Researcher: The target is the bacterial UPF0102 protein COY17_04185: MNSTETGRKAETAARVYLEMRGFKILEQNWRRPRCEIDIVASKDGILHFVEVKYRRHDDQGSGLDAITASKLKQMQRSAWFYVDEVKWRGEYVLSAVEIAGPDFVVMGFLENIF

The starting antibody Fv, numbered sequentially along each chain, is: VH: QVQLQQSGPELEKPGASVKISCKASGYTSSFPFANWVKQSHGKSLEWIGLIHAKKDKTSYNQKFRGKATLTVDKSSSTAYMDLLSLTSEDSAVYFCAREIGPKIDEIYWGSGTPVTVSS VL: DIELTQSPAIMSASPGEKVTMTCSASSSNGYIHWYQQKSGTSPKRWIYDDDELASGVPGRFSGSGSGNSYSLTISSVEAEDDATYYCQQDSLSPETFGSGTKVEIK

This is the structural model for those sequences.
Amino acid sequence: MNSTETGRKAETAARVYLEMRGFKILEQNWRRPRCEIDIVASKDGILHFVEVKYRRHDDQGSGLDAITASKLKQMQRSAWFYVDEVKWRGEYVLSAVEIAGPDFVVMGFLENIF
Amino acid sequence: QVQLQQSGPELEKPGASVKISCKASGYTSSFPFANWVKQSHGKSLEWIGLIHAKKDKTSYNQKFRGKATLTVDKSSSTAYMDLLSLTSEDSAVYFCAREIGPKIDEIYWGSGTPVTVSS
Amino acid sequence: DIELTQSPAIMSASPGEKVTMTCSASSSNGYIHWYQQKSGTSPKRWIYDDDELASGVPGRFSGSGSGNSYSLTISSVEAEDDATYYCQQDSLSPETFGSGTKVEIK
């Protein structure tokens, strides 16, 4: 399985997980010049900008704990561009989903990583 | 309104350590990132790292791993940088810089903290 | 790391002249920001996101970018423009700055 197919399956697993948890999926792979958001979802009037992280093996600590300040900064800026483009005036948060292994199991979901 | 107050000049011997502070006042932003930047005399700017003031998450320039440590005191809105094992190459002005929010163009810089490492 | 190469390192200009300085990124990156720094002071964000002027920046300044090449232009320099200008990228870690272009007004 090549890296493009792996990424697509990981994002599909994350999307399904979020839908089962009552999220409405608004965007997948939202891209603009210098901005990228894996999944845009909403629940209870709140937008979630979701980073999907895939690991082939689960023998390390959670990948969600490895999200750096630089990555958070990039995610916040991408979210701002989306909010401005769609004229969103409500609350929004950054979230992350970790997917691992050949069966694409959800290993963790952190809401509001701010 | 937003003001960044950095600690004063430091004069140290090789091998010593210093702790530089950067206190924010008037700060009410949801974009809580503090940058640290080194400027050697007559030289360009080098990014040292970034800290999230509320989550204690960091990101470092690899060049400064083991040299600089970034921390924050959330109750006082003060960011800190520790410089370890000082050498003459660490002599520089060190700036903190804070962005106000994700949508605004404003970044506020402290006045800088000169650090001089004597021979 | 993204290397930002600024050119020229130093330039002289007379009031009223048009000046252009460049910043080249070693590979694809996000937005470029520009800072103005006067001697003995802190840098100030001057242009952000390639071409947006920061608050209070005179309209004689402009920025542009195409591919990995970016420029700052002053359409008609004034004495107060005597400073060093740095480009910066903050999209990829580590964030990096260019080496600066010193503008001397005669």

Modeller: All structures and outcomes here are computed predictions, untested by experiment.

Researcher: What happens in the first round, with heavy K55N in CDR-H2 and light E95K in CDR-L3?

Modeller: Predicted affinity decreases sharply, and no reliable complex emerges. Originally, heavy Lys55 packs against target Phe114 and hydrogen-bonds to its backbone, while light Glu95 forms a salt bridge with target Lys73. Reversing that charge probably turns attraction into repulsion, though neither change is tested alone.

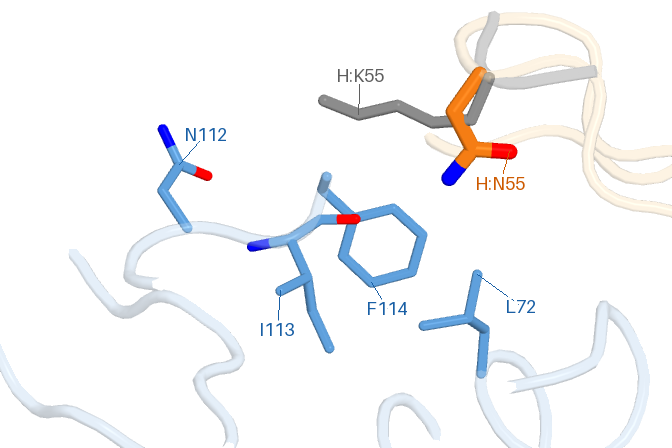
Heavy K55N overlaid on the earlier pose near target Phe114, with the old side chain gray, the new orange and the target blue. These views use one predicted model apiece and draw its polar contacts as dashes; the text follows the consensus of the predictions, so the two can differ.

Researcher: And heavy L50F in CDR-H2 with light D50N in CDR-L2?

Modeller: The pair is strongly disfavored by the calculation, leaving the binding position uncertain. Heavy Leu50 rests against Ala69 and Lys73 on a target helix, where a ring may not fit. Light Asp50 only grazes target Arg34.

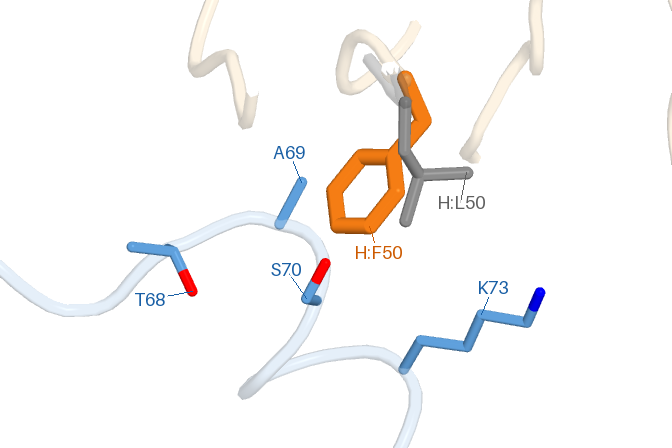
Heavy L50F overlaid on the earlier pose near target Ala69 and Lys73.

Researcher: What about light D90E, in CDR-L3?

Modeller: Predicted affinity is essentially unchanged. The longer acid keeps the salt bridges to target Lys73 and Arg77 and also reaches target Arg34. That brings no net gain, so the starting design stays.

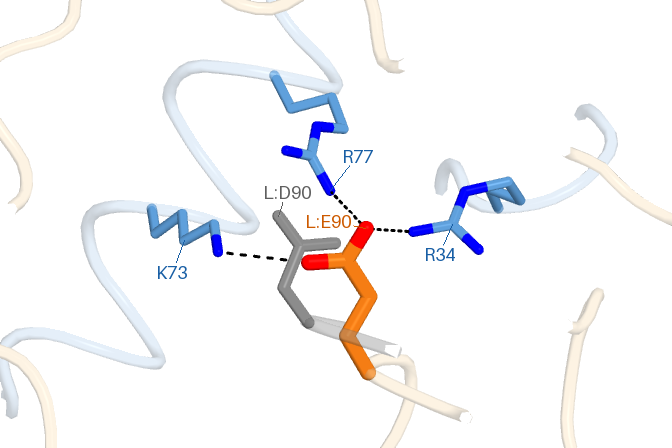
Light D90E with target Arg34, Lys73 and Arg77.

Researcher: How do heavy T58L in CDR-H2 and light S93R in CDR-L3 fare?

Modeller: They underperform badly in silico, with no dependable placement. Heavy Thr58 has a backbone-to-backbone hydrogen bond with target Ala69, and light Ser93 brushes target Ser70. Leucine could disturb that backbone fit, or arginine could be repelled by nearby target lysines.

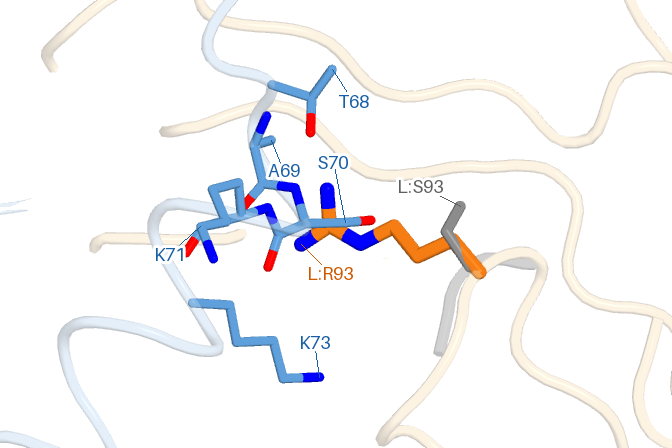
Light S93R overlaid on the earlier pose near target Ser70, Lys71 and Lys73.

Researcher: And heavy I51Y with heavy T58P, both in CDR-H2?

Modeller: These are predicted to diminish binding greatly, and the complex is unresolved. Heavy Ile51 hardly meets target Ala69, but a bulky tyrosine might distort the loop. Proline restricts the backbone and lacks an amide hydrogen, potentially spoiling the bond from heavy position 58 to that alanine.

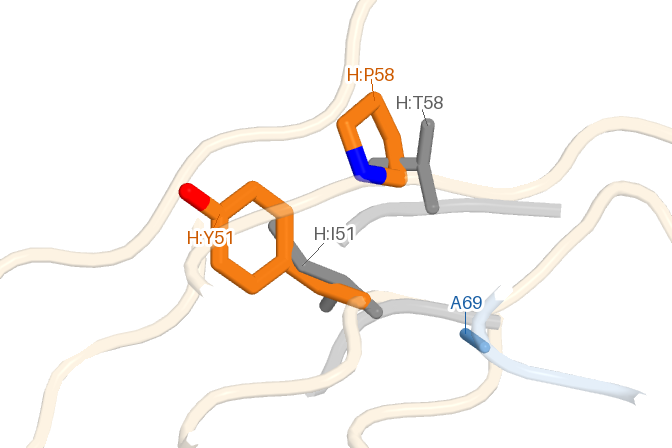
Heavy I51Y and T58P overlaid on the earlier pose near target Ala69.

Researcher: What if heavy K55N comes with heavy I104P in CDR-H3?

Modeller: Predicted affinity increases, making this the best design so far. Heavy Asn55 gives up the lysine's hold on target Phe114 and only skims target Leu72 and Ile113. Heavy Pro104 lightly meets target Arg34 and Arg77, where isoleucine has no steady contact. Heavy Lys57 gains a hydrogen bond to the target backbone at Ile67, as does heavy Ser59 at Ala69 and Ser70. The loops may settle better, through either change. Tolerance of asparagine here also points to light E95K as the first round's problem.

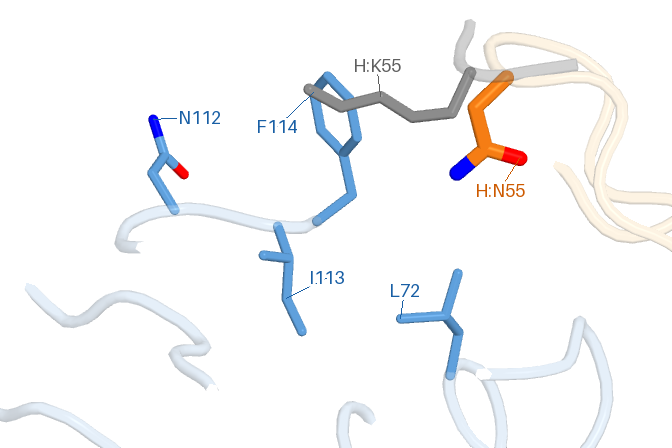
Heavy K55N with target Leu72, Ile113 and Phe114.

Researcher: Building on that, what do light Y31F in CDR-L1 and light S93D do?

Modeller: The calculation has no real preference, so neither is kept. Light Phe31 packs against the target's loop residues Pro33 and Arg34 just as tyrosine does. Light Asp93 turns a faint contact with target Ser70 into a hydrogen bond, without overall benefit.

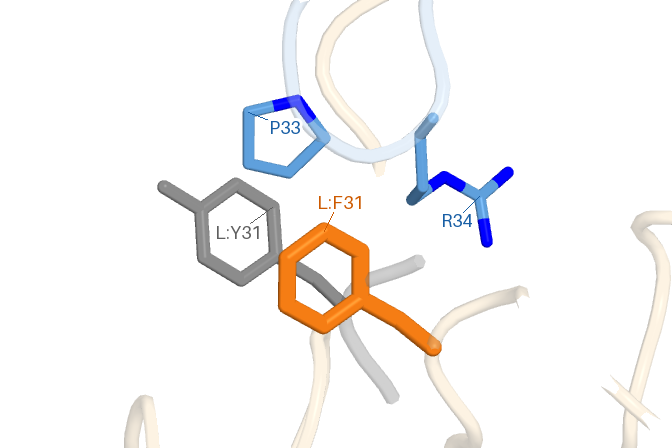
Light Y31F with target Pro33 and Arg34.

Researcher: And heavy K103S in CDR-H3 with light Y31I?

Modeller: This variant underperforms in silico. Heavy Lys103 lies against target Trp80, which the short serine scarcely reaches. Light Ile31 still packs against target Pro33 and Arg34. Lost cover on the tryptophan is a plausible cause, though removing the light chain's ring may also matter.

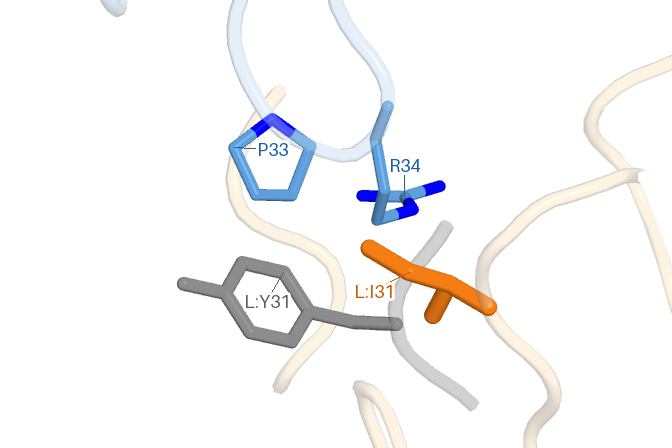
Light Y31I with target Pro33 and Arg34.

Researcher: How about heavy L50Y with light Y31H?

Modeller: Predicted affinity decreases steeply, with no trustworthy arrangement. Heavy Leu50 fits against target Ala69, Ser70 and Lys73, and a second aromatic substitution faring poorly suggests limited room. Histidine also makes the packing against target Pro33 and Arg34 more polar, so blame is uncertain.

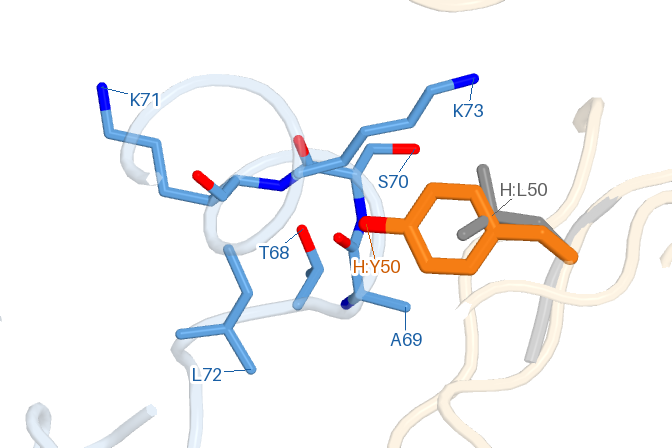
Heavy L50Y overlaid on the earlier pose near target Ala69, Ser70 and Lys73.

Researcher: What comes of light G30L in CDR-L1 and light D50A?

Modeller: They are predicted to boost binding, and both join the best design so far. Light Leu30 only grazes target Arg34, like the glycine, and light position 50 has no steady contact before or after. Around them, light Asn29 now packs against target Pro33, light Tyr31 trades that proline for target Arg77, and heavy Pro102 reaches target Gln76. The benefit seems indirect, perhaps from a repositioned CDR-L1.

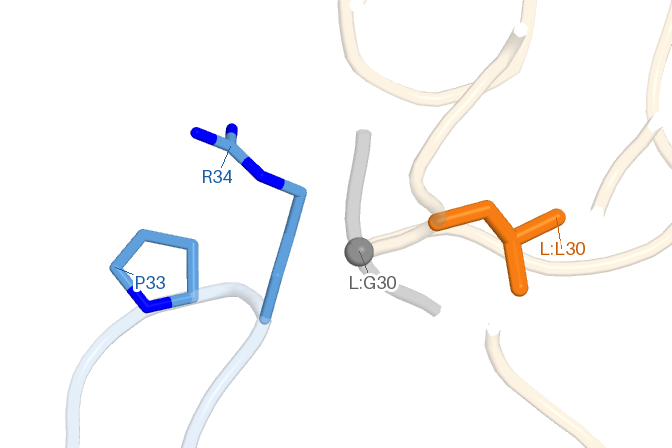
Light G30L with target Pro33 and Arg34.

Researcher: Next, heavy F33V in CDR-H1 and heavy S59N in CDR-H2?

Modeller: The calculation strongly disfavors them and cannot place the antibody reliably. Heavy Phe33 spans target Ala69, Leu72 and Lys73, a surface valine is probably too small to cover. Heavy Ser59 hydrogen-bonds to target Ala69 and Ser70 in a spacing that may not suit asparagine.

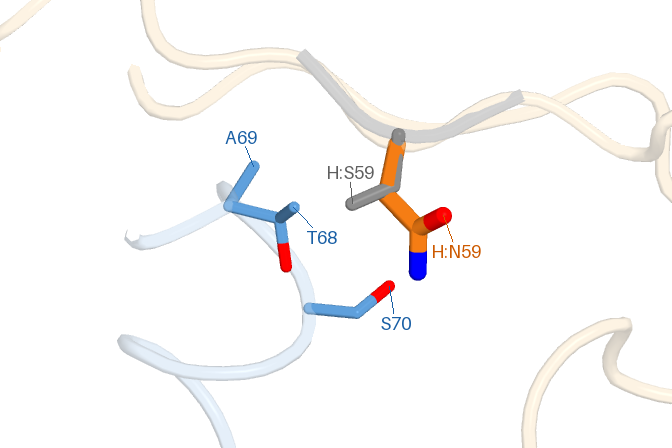
Heavy S59N overlaid on the earlier pose near target Ala69 and Ser70.

Researcher: And heavy F33N with heavy H52F in CDR-H2?

Modeller: Predicted affinity decreases. Heavy Asn33 hydrogen-bonds to target Gln76, while heavy Phe52 leaves the histidine's partner, target Phe114, and takes over target Ala69, Leu72 and Lys73. The antibody shifts: heavy Lys54 gains bonds to target Asn112 and Phe114, but heavy Phe31 loses target Lys73 and heavy Leu50 loses target Ala69. A ring supplied from elsewhere apparently compensates only partly.

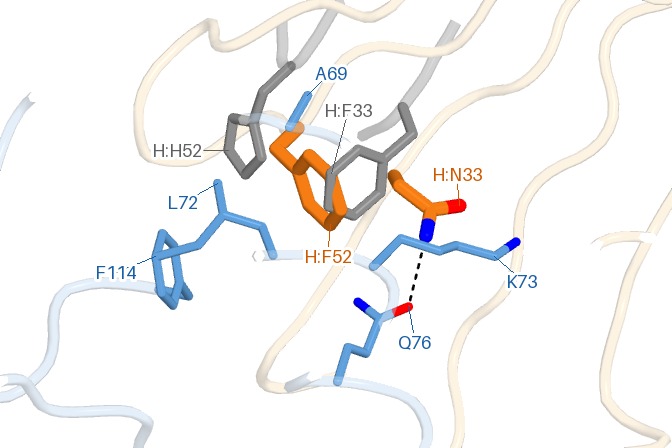
Heavy F33N and H52F with target Ala69, Leu72, Lys73, Gln76 and Phe114.

Researcher: What does light Y31F do alone?

Modeller: It outperforms the best design so far in silico and is carried forward. The ring keeps target Arg34 and Arg77 and adds target Cys35 and Phe81, while heavy Pro104 now packs against target Arg77 and Phe81. Dropping the hydroxyl probably lets it nestle into a partly nonpolar site. Its earlier neutral result comes with light S93D and without light G30L and D50A, so context appears to matter.

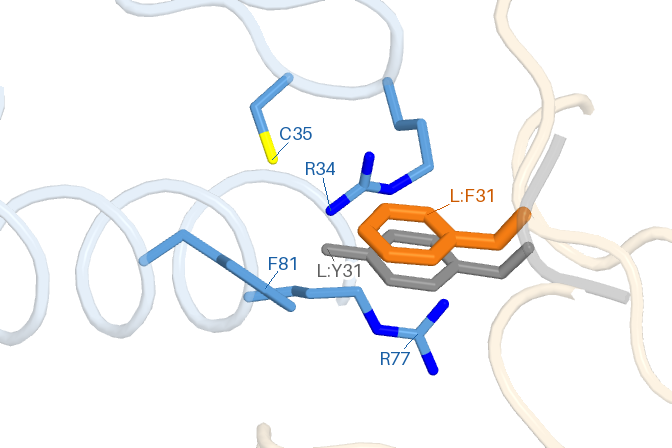
Light Y31F with target Arg34, Cys35, Arg77 and Phe81.

Researcher: How do heavy K57I in CDR-H2 and heavy K103P compare?

Modeller: They are predicted to diminish binding. Heavy Ile57 packs against target Thr68, Ala69 and Leu72 but cannot make lysine's hydrogen bonds to the backbone of target Asp65 and Ile67. Heavy Ser59 also loses its bonds to the target backbone, and heavy Glu99 its salt bridge to target Arg77. Heavy Pro103 still contacts target Trp80, so the polar losses seem the likelier cause.

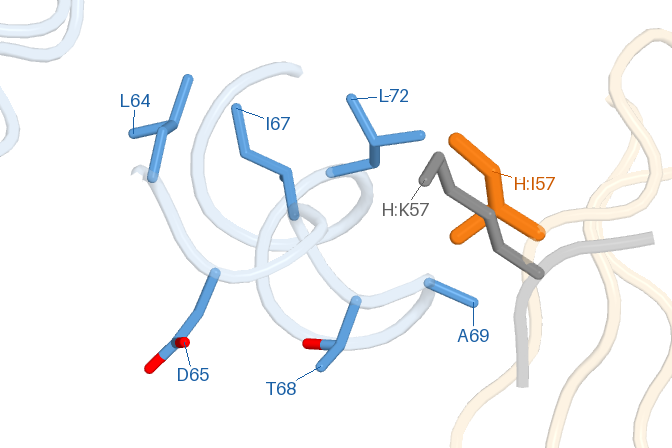
Heavy K57I with target Asp65, Ile67, Thr68, Ala69 and Leu72.

Researcher: And heavy F33D with heavy K54D in CDR-H2?

Modeller: Predicted affinity decreases dramatically, and no credible complex forms. Heavy Lys54 has no steady target contact, whereas heavy Phe33 covers target Ala69, Leu72 and Lys73. Putting a small, charged group on that largely nonpolar surface is probably costly.

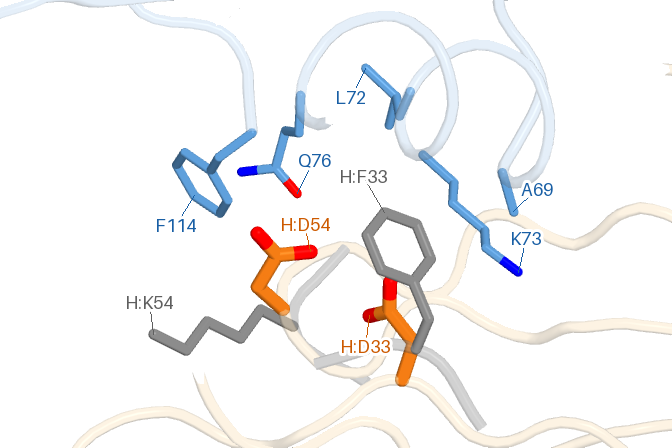
Heavy F33D and K54D overlaid on the earlier pose near target Ala69, Leu72 and Lys73.

Researcher: What about heavy N35H in CDR-H1 with heavy S59M?

Modeller: That pair underperforms by a wide margin in silico. Heavy position 35 only brushes target Lys73 either way. Heavy Met59 packs against target Thr68 and Ser70 but loses serine's hydrogen bonds, and the backbone bond from heavy Thr58 to target Ala69 disappears too. Methionine may push the loop off the helix.

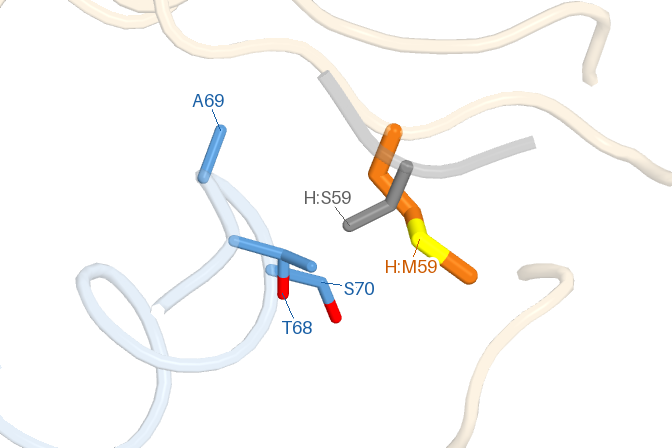
Heavy S59M with target Thr68, Ala69 and Ser70.

Researcher: And heavy K57P with heavy E99D in CDR-H3?

Modeller: They are disfavored by the calculation. Heavy Pro57 packs against target Thr68 and Ala69 but loses target Leu72 and the bonds to target Asp65 and Ile67. Heavy Asp99 keeps the salt bridge to target Lys73 but, being shorter, apparently misses target Arg77. Either loss could matter.

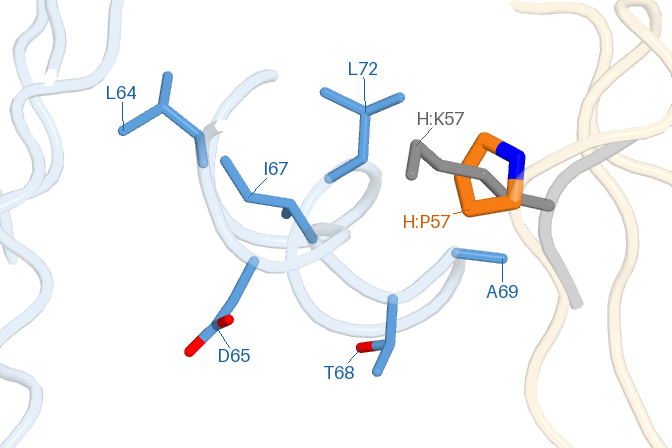
Heavy K57P with target Asp65, Ile67, Thr68, Ala69 and Leu72.

Researcher: What does heavy S59F do alone?

Modeller: It is predicted to diminish binding severely, leaving no reliable fit. Phenylalanine lacks the hydroxyl that bonds to target Ala69 and Ser70, and probably crowds them. Together with the asparagine and methionine results, this suggests the site needs something small and polar.

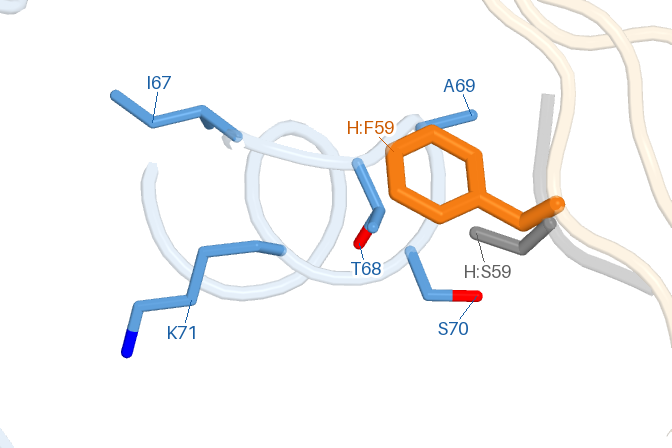
Heavy S59F overlaid on the earlier pose near target Ala69 and Ser70.

Researcher: Which design comes out best overall?

Modeller: The one with heavy K55N and I104P plus light G30L, Y31F and D50A. It has a confidently modelled interface and far outperforms the start in silico: VH: QVQLQQSGPELEKPGASVKISCKASGYTSSFPFANWVKQSHGKSLEWIGLIHAKNDKTSYNQKFRGKATLTVDKSSSTAYMDLLSLTSEDSAVYFCAREIGPKPDEIYWGSGTPVTVSS VL: DIELTQSPAIMSASPGEKVTMTCSASSSNLFIHWYQQKSGTSPKRWIYDADELASGVPGRFSGSGSGNSYSLTISSVEAEDDATYYCQQDSLSPETFGSGTKVEIK

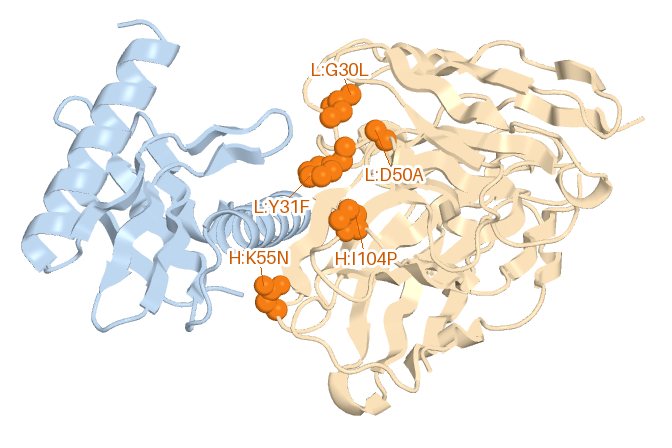
The final complex, with the target pale blue, the binder pale orange and changed side chains as orange spheres.

Researcher: So what does this target want from a binder?

Modeller: The predictions favor acids around target Lys73 and Arg77: heavy Glu99, light Glu95 and either acid at light position 90. Near target Ala69 and Ser70, they favor the hydrogen bonds of heavy Lys57, the heavy Thr58 backbone and especially the small heavy Ser59.

For packing, they favor heavy Phe33 and Leu50 against the helix, heavy Pro102 and Lys103 over target Trp80, and light Phe31 with heavy Pro104 against target Arg77 and Phe81.

They disfavor bulk at heavy position 59 and, on evidence from paired changes, rings at heavy position 50, small residues at heavy position 33, nonpolar replacements for heavy Lys57 and added positive charge in CDR-L3 near target Lys73.